# Side chains at a nanobody's interface with a MORN repeat protein

The target was a MORN repeat variant from Rhodobacterales: MRVTLTFLMLLAAPVWAQSFVLKSGDAAFENAELDQRLRGQVLTFFDDGQSKYYEDGRYSYTYANDGGTAYGYWDINPAGAVCIQFLNEQTRCDMYVKNGDRLILITEEGHRFPVRP

The starting binder was a 122-residue nanobody: EVQLVESGGRLVRTGGSLRLSCAASGFTISDYEMGWFRQAPGKEREVVAAISGSGDMSWHADSVKGRFTISRDNAKNTVYLQMNSLKPEDTAVYYCAAFYMLPFRSYVEEYWGQGTQVTVSS

Modelled complex:
Amino acid sequence: MRVTLTFLMLLAAPVWAQSFVLKSGDAAFENAELDQRLRGQVLTFFDDGQSKYYEDGRYSYTYANDGGTAYGYWDINPAGAVCIQFLNEQTRCDMYVKNGDRLILITEEGHRFPVRP
Amino acid sequence: EVQLVESGGRLVRTGGSLRLSCAASGFTISDYEMGWFRQAPGKEREVVAAISGSGDMSWHADSVKGRFTISRDNAKNTVYLQMNSLKPEDTAVYYCAAFYMLPFRSYVEEYWGQGTQVTVSS
Repeated sequence: MRVTLTFLMLLAAPVWAQSFVLKSGDAAFENAELDQRLRGQVLTFFDDGQSKYYEDGRYSYTYANDGGTAYGYWDINPAGAVCIQFLNEQTRCDMYVKNGDRLILITEEGHRFPVRP
Repeated sequence: EVQLVESGGRLVRTGGSLRLSCAASGFTISDYEMGWFRQAPGKEREVVAAISGSGDMSWHADSVKGRFTISRDNAKNTVYLQMNSLKPEDTAVYYCAAFYMLPFRSYVEEYWGQGTQVTVSS
């Protein structure tokens, strides 16, 4: 009787993957594809905030309306969430999804932030 | 009264080294993320480096990475910028700043110094 590898993978599933609220049409990215889409890129959200994902793992977020900039380091965890460790010692993880032709950031609180094309 | 006072800016030749200091009074910097910024004539102010309240994590801009090092001495309420291998492009007024940033940022407490001039001659 083989206990399948599926049990081990399901038992190892990251808790934050279960906390993200998805809507109809949301499609997650493979980790390697998400890394390629983010690394070295500046993403501007419709609220005019900007995320910058540096090639070497540095991260910055510039708030709209001259609200300042937060600095830190980014990585993609095993479950595909994009996690930031900020210099203020706080950590957050967010999920990117594709829905149609739109790229959308979903926070752990369930807020959705579409990226400008 | 809250003050940040930068010192150490001067004229230096290309390839030289310089150490900037920023002394804080009226508040304790250990609670704040600290940063160095610079503004060259006709350019926007840009980040140079930033450091966590504990000093355990620092962040450097591409243009200075490997050449400049931010550090802090919380016991002296002072932050430093060690500048090595200076280039003419590093010529700017250098500003020290303190930040207290809340999660999901709807509020930021910022303090800025008046700046110190660094000039790098060829």

The site lay across the target's strands and adjoining loops. It offered an aromatic surface around Y54, Y71 and Y73, the charged residues D56 and R58, and a stretch from L87 to E89 that mixed nonpolar and polar side chains. The nanobody met it through CDR2, with additional contacts from CDR1, CDR3 and the framework. Residues are numbered sequentially along each chain, without an antibody numbering scheme.

All structures and binding effects were computed with a model, and none was measured. Each mutant was made from the current lead, the best design up to that point, and compared with it.

## CDR2 and the aromatic surface

The first mutant carried S58->D, at a binder serine that made a backbone hydrogen bond with target Y73. With this substitution introduced, predicted binding held about steady, and the lead was unchanged. Aspartate kept the same bond, which makes sense for an interaction that needs no particular side chain.

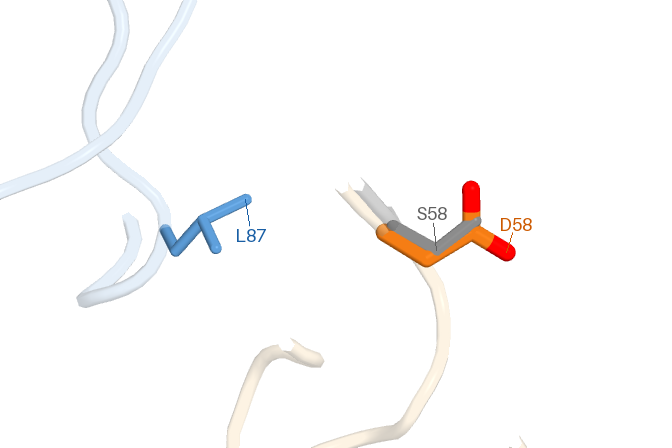
S58->D near target L87, with the old side chain in gray, the new one in orange and the target residue in blue. In every panel, a dashed line is a polar contact in that particular model; the description keeps to bonds found in a majority of the models.

S58->H placed a ring at the same position, whose bonding partner was target Y73. Predicted binding went down, and serine stayed. The model could not place this mutant reliably, so the cause was uncertain, although histidine may have been too bulky for a spot that accepted serine and aspartate.

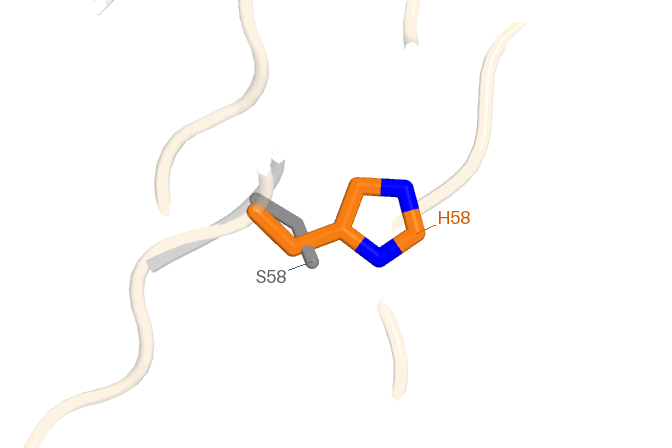
S58->H, with no target residue close enough to be drawn.

W59->Q replaced a binder tryptophan that lay against target Y54, R58, Y71, G72 and Y73 and hydrogen-bonded to the backbone of target Y59 and G72. Compared with the current lead, the mutant showed a large loss of predicted affinity and was dropped. No dependable arrangement of the complex emerged. Glutamine can form hydrogen bonds, but it probably could not replace the broad, flat surface of an indole ring.

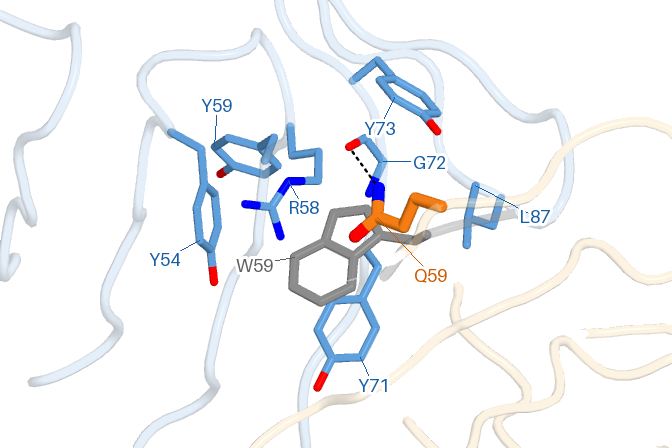
W59->Q among target Y54, R58, Y59, Y71, G72, Y73 and L87.

## CDR1 and the target's L87 loop

E33->V changed a CDR1 glutamate that rested against target L87. The predicted consequence for complex formation was a gain, and this mutant became the current lead. Valine kept the contact with L87 and also reached target N88. A charged group is costly to shield from water beside a leucine, so a compact nonpolar side chain was probably the better neighbor.

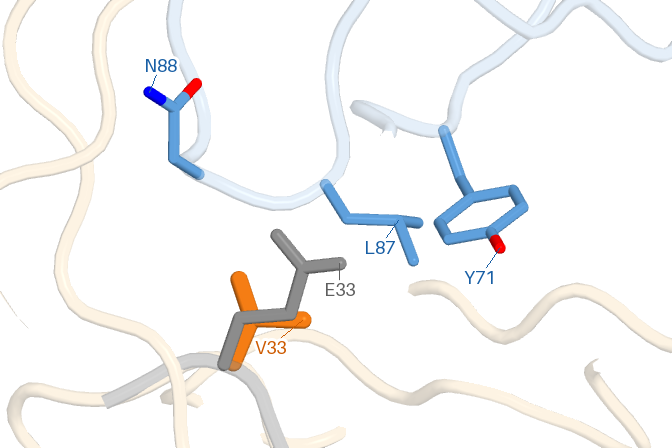
E33->V beside target Y71, L87 and N88.

## CDR2 and CDR3 along the strands

The next mutant combined W59->L, at the tryptophan on the target's aromatic surface, with R105->L, at a CDR3 arginine that made a backbone hydrogen bond with target Y63. Introducing both gave far looser predicted binding, and neither was kept. The modelled complex was too uncertain to read. Loss of the indole was a plausible cause, given the earlier glutamine mutant, but the two substitutions could not be separated.

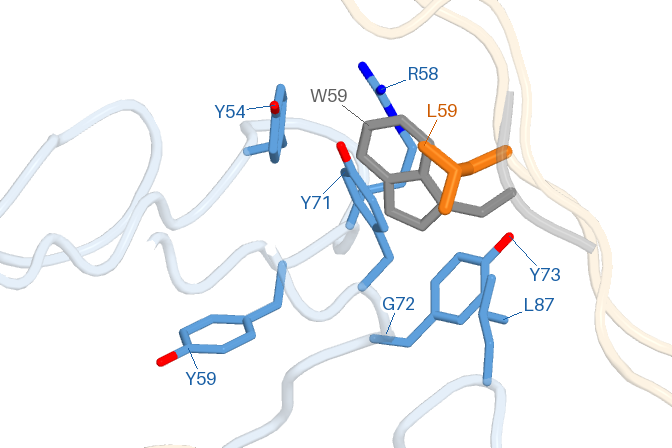
W59->L with target Y54, R58, Y59, Y71, G72, Y73 and L87.

Y107->G removed a CDR3 ring that leaned on target G68 and T69. Predicted binding went up, and the substitution joined V33 in the lead. Glycine only grazed target Y63 and G67, but its neighbors gained contacts. Binder F104 met target H111, while binder R105 formed a salt bridge with target D47 and a hydrogen bond with target Y61. Removing the ring, or freeing the backbone, apparently let the loop settle differently.

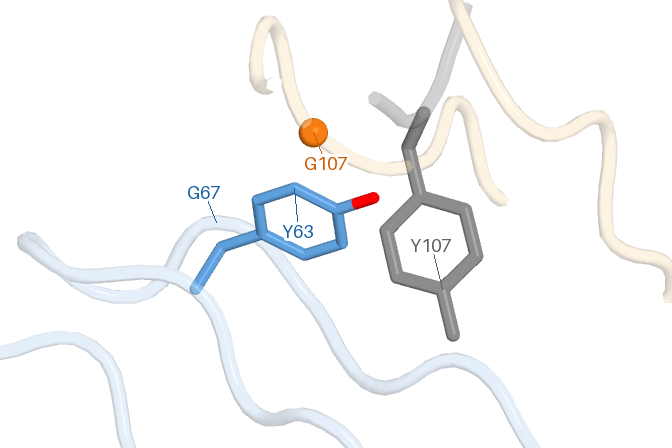
Y107->G near target Y63 and G67, with the old binder laid onto the new pose.

M101->Q put an amide in place of a CDR3 methionine that touched target F86 and N88. Relative to the current lead, predicted affinity was essentially unchanged, so methionine remained. Glutamine lay against N88 and hydrogen-bonded to it, but the F86 contact disappeared, as did that between binder F104 and target H111. The new polar interaction may have roughly offset the lost packing.

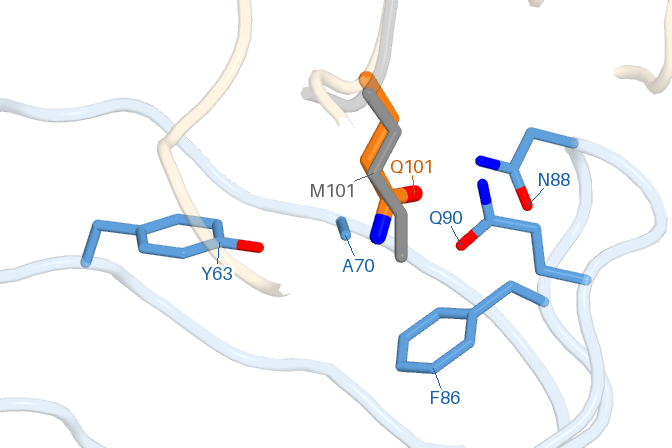
M101->Q with target Y63, A70, F86, N88 and Q90.

G107->A added a methyl group to the binder glycine that brushed target Y63 and G67. The computed effect on complex formation was a large loss, and glycine was retained. Alanine made only faint contact with G67. Elsewhere, binder F104 left target H111, binder R105 lost its salt bridge to target D47, and binder V108 left target G68. Since both alanine and tyrosine fared worse than glycine, the loop probably needed either very little bulk here or a backbone conformation that glycine adopts most easily.

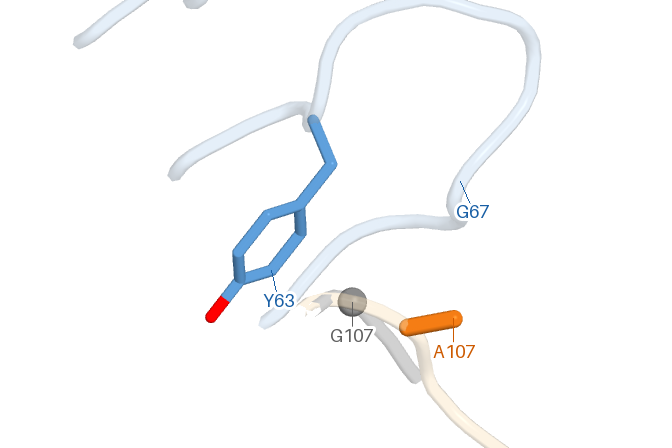
G107->A beside target Y63 and G67.

R105->M removed the charge from the binder arginine that now paired with target D47, hydrogen-bonded to Y61 and lay against F113. Once it was introduced, modelled binding was looser, and the lead kept arginine. Methionine instead made a backbone hydrogen bond with target Y63 and touched target F86, while binder F104 lost target H111. These replacements seemingly fell short of the polar contacts that arginine made in this particular lead.

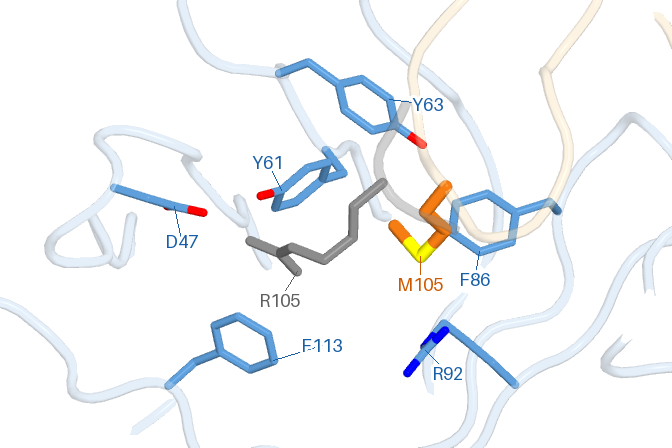
R105->M with target D47, Y61, Y63, F86, R92 and F113.

F99->Q altered a CDR3 phenylalanine that had no consistent contact with the target. Predicted binding rose, and Q99 was carried forward with V33 and G107. Glutamine hydrogen-bonded to the backbone of target T69, although binder F104 lost target H111. An amide can satisfy an exposed backbone group where a phenyl ring cannot, which may explain the gain. The H111 contact appeared dispensable.

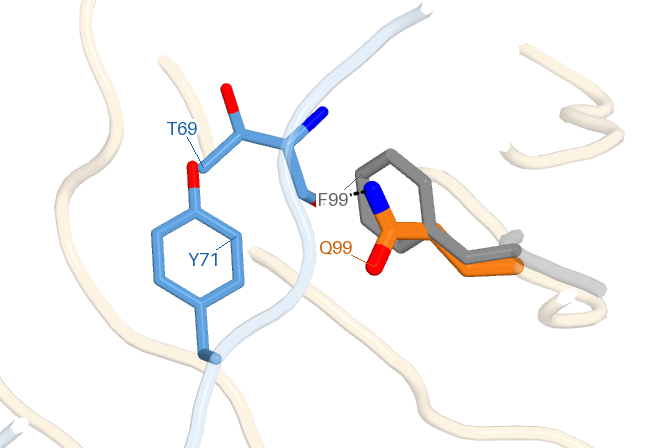
F99->Q near target T69 and Y71.

## Around target L87, E89 and R92

I51->P and F104->P came together in one mutant. Binder I51 in CDR2 had only skimmed target L87, while binder F104 in CDR3 rested on target R92. Against the current lead, the pair showed a large loss of predicted affinity and was discarded. The model gave no trustworthy placement. Proline restricts the backbone and lacks an amide hydrogen, so either substitution might have distorted the binder, but neither was tested alone.

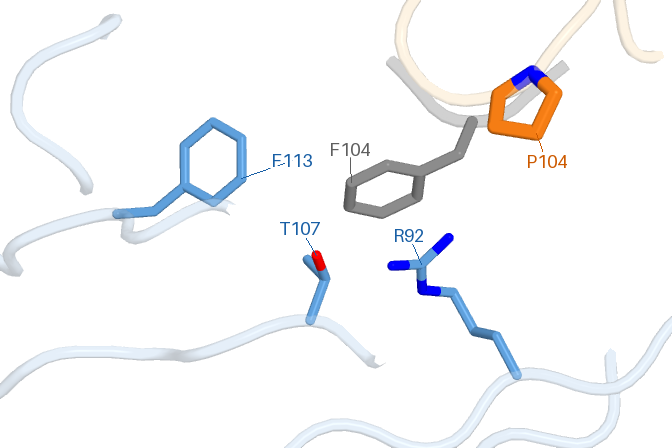
F104->P with target R92, T107 and F113.

G53->L and D56->S both changed CDR2, where binder G53 lightly touched target L87 and binder D56 had no lasting target contact. Their predicted consequence for complex formation was a gain, and both entered the lead. Leucine lay against target N88 and E89, and the new serine just reached E89. Binder S54 gained a backbone hydrogen bond with E89, while binder F104 lost target R92. Added packing could have helped, as could removing a negative charge near the target glutamate, but the credit belonged to the pair.

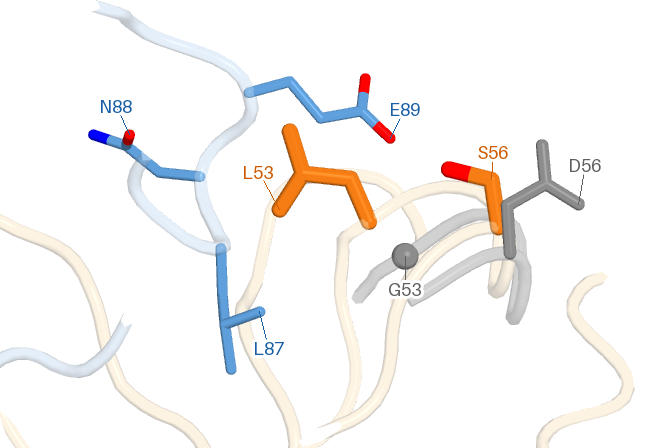
G53->L and D56->S beside target L87, N88 and E89.

## The aromatic surface and the F86 patch

W59->V put a small, branched side chain in place of the binder tryptophan that spanned target Y54, R58 and Y71 through Y73. Introducing it loosened predicted binding, so tryptophan stayed. Valine touched target R58, Y71, Y73 and L87, but lost Y54, G72 and the hydrogen bonds to the target backbone. Binder R105 gained packing and a hydrogen bond with target Y61, apparently too little to compensate. Every mutant lacking W59 was consistent with a need for the indole's combination of size and hydrogen bonding.

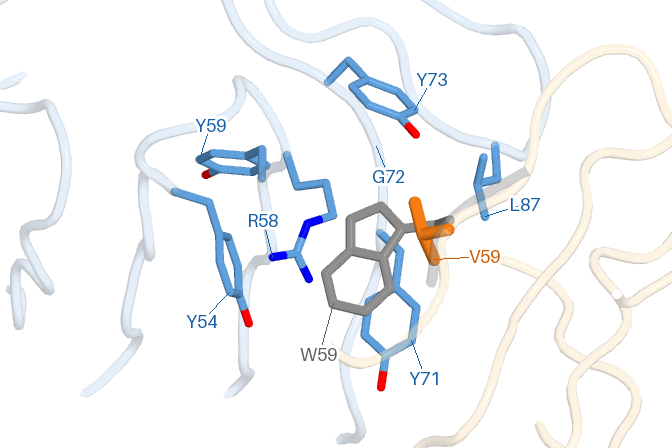
W59->V among target Y54, R58, Y59, Y71, G72, Y73 and L87.

M101->F exchanged the binder methionine, by then in contact with target A70, F86 and N88, for an aromatic residue. Predicted binding stayed about level, and the substitution was not adopted. Phenylalanine touched the same residues, suggesting that the patch had room for a ring but offered it nothing extra.

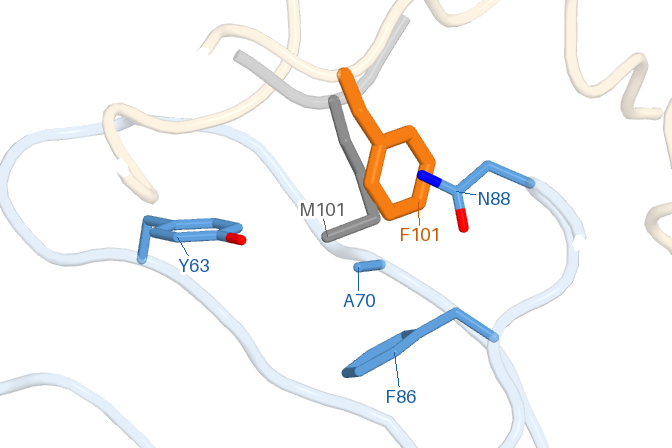
M101->F with target Y63, A70, F86 and N88.

S58->W was paired with M101->T. The binder serine had made a backbone hydrogen bond with target Y73, and the methionine had covered target A70, F86 and N88. Compared with the current lead, this mutant lost predicted affinity and was set aside. Tryptophan preserved the backbone bond, while threonine hydrogen-bonded to N88 but gave up the packing. Bulk at position 58, as suspected with histidine, or short reach at 101 could have been responsible.

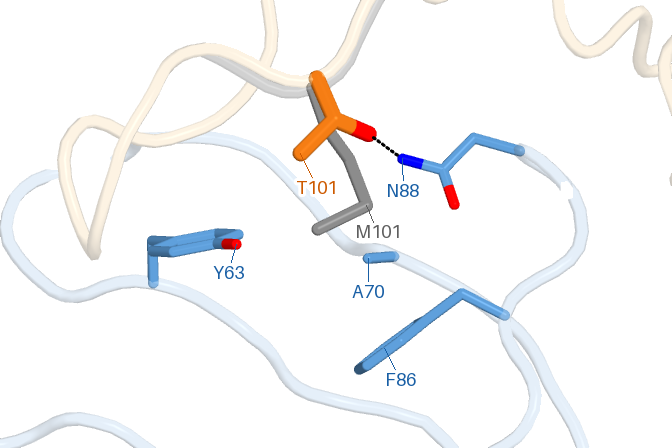
M101->T with target Y63, A70, F86 and N88.

R105->G removed the side chain of the binder arginine, which in this lead sat near the likewise positive target R92. It made no appreciable difference to predicted complex formation, and the lead stood. Glycine made only slight contact with target Y63. Unlike in the lead used for the methionine mutant, arginine no longer showed a salt bridge to target D47, so there was probably less to lose.

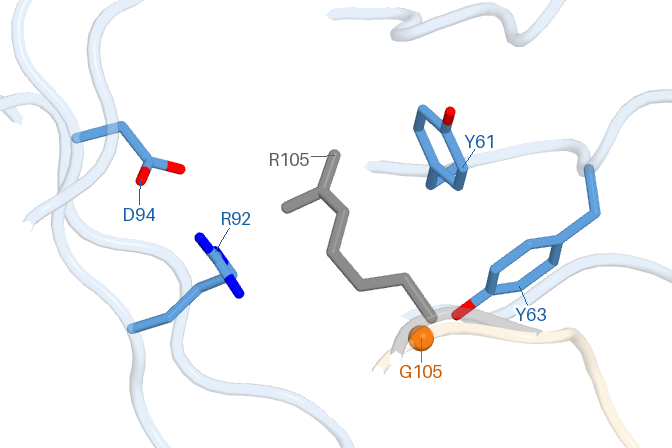
R105->G with target Y61, Y63, R92 and D94.

## The whole interface

The best design carried E33->V, G53->L, D56->S, F99->Q and Y107->G. Its predicted binding was far better than that of the start, and its interface was modelled with confidence.

Its sequence was: EVQLVESGGRLVRTGGSLRLSCAASGFTISDYVMGWFRQAPGKEREVVAAISLSGSMSWHADSVKGRFTISRDNAKNTVYLQMNSLKPEDTAVYYCAAQYMLPFRSGVEEYWGQGTQVTVSS

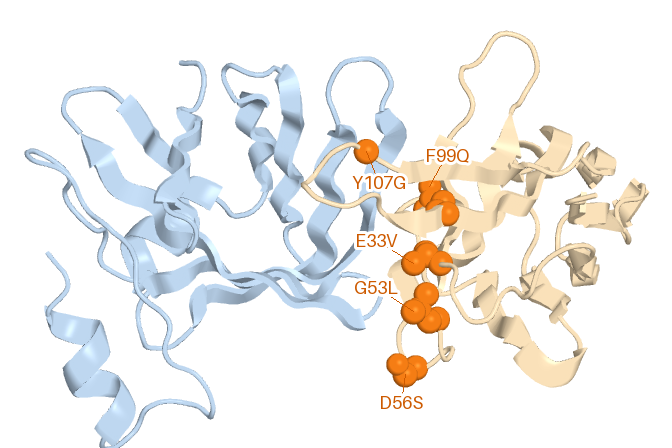
The whole final complex, with the target in pale blue, the binder in pale orange and the side chains that differ from the start as orange spheres.

The predictions favored a binder anchored by tryptophan at position 59 on the target's aromatic surface, beside a small residue at 58. Binder V47 and M57 added packing, and binder D62 and K65 formed salt bridges with target R58 and D56, respectively, although these positions were never varied. Against target L87 through E89, the model preferred a compact nonpolar residue at binder position 33, and leucine at 53 together with serine at 56.

In CDR3, the predictions favored glycine at 107, next to V108, which lay against target Y63 and G68 and made a backbone hydrogen bond with G67. They also favored glutamine over phenylalanine at 99, though its bond to target T69 was not among the final contacts. Binder position 101 accepted methionine, glutamine or phenylalanine, and arginine at 105 seemed useful only while it had polar partners. The changes to avoid, by these predictions, were replacing W59, adding a side chain at 107 and, less certainly, placing a ring at 58 or prolines at 51 and 104.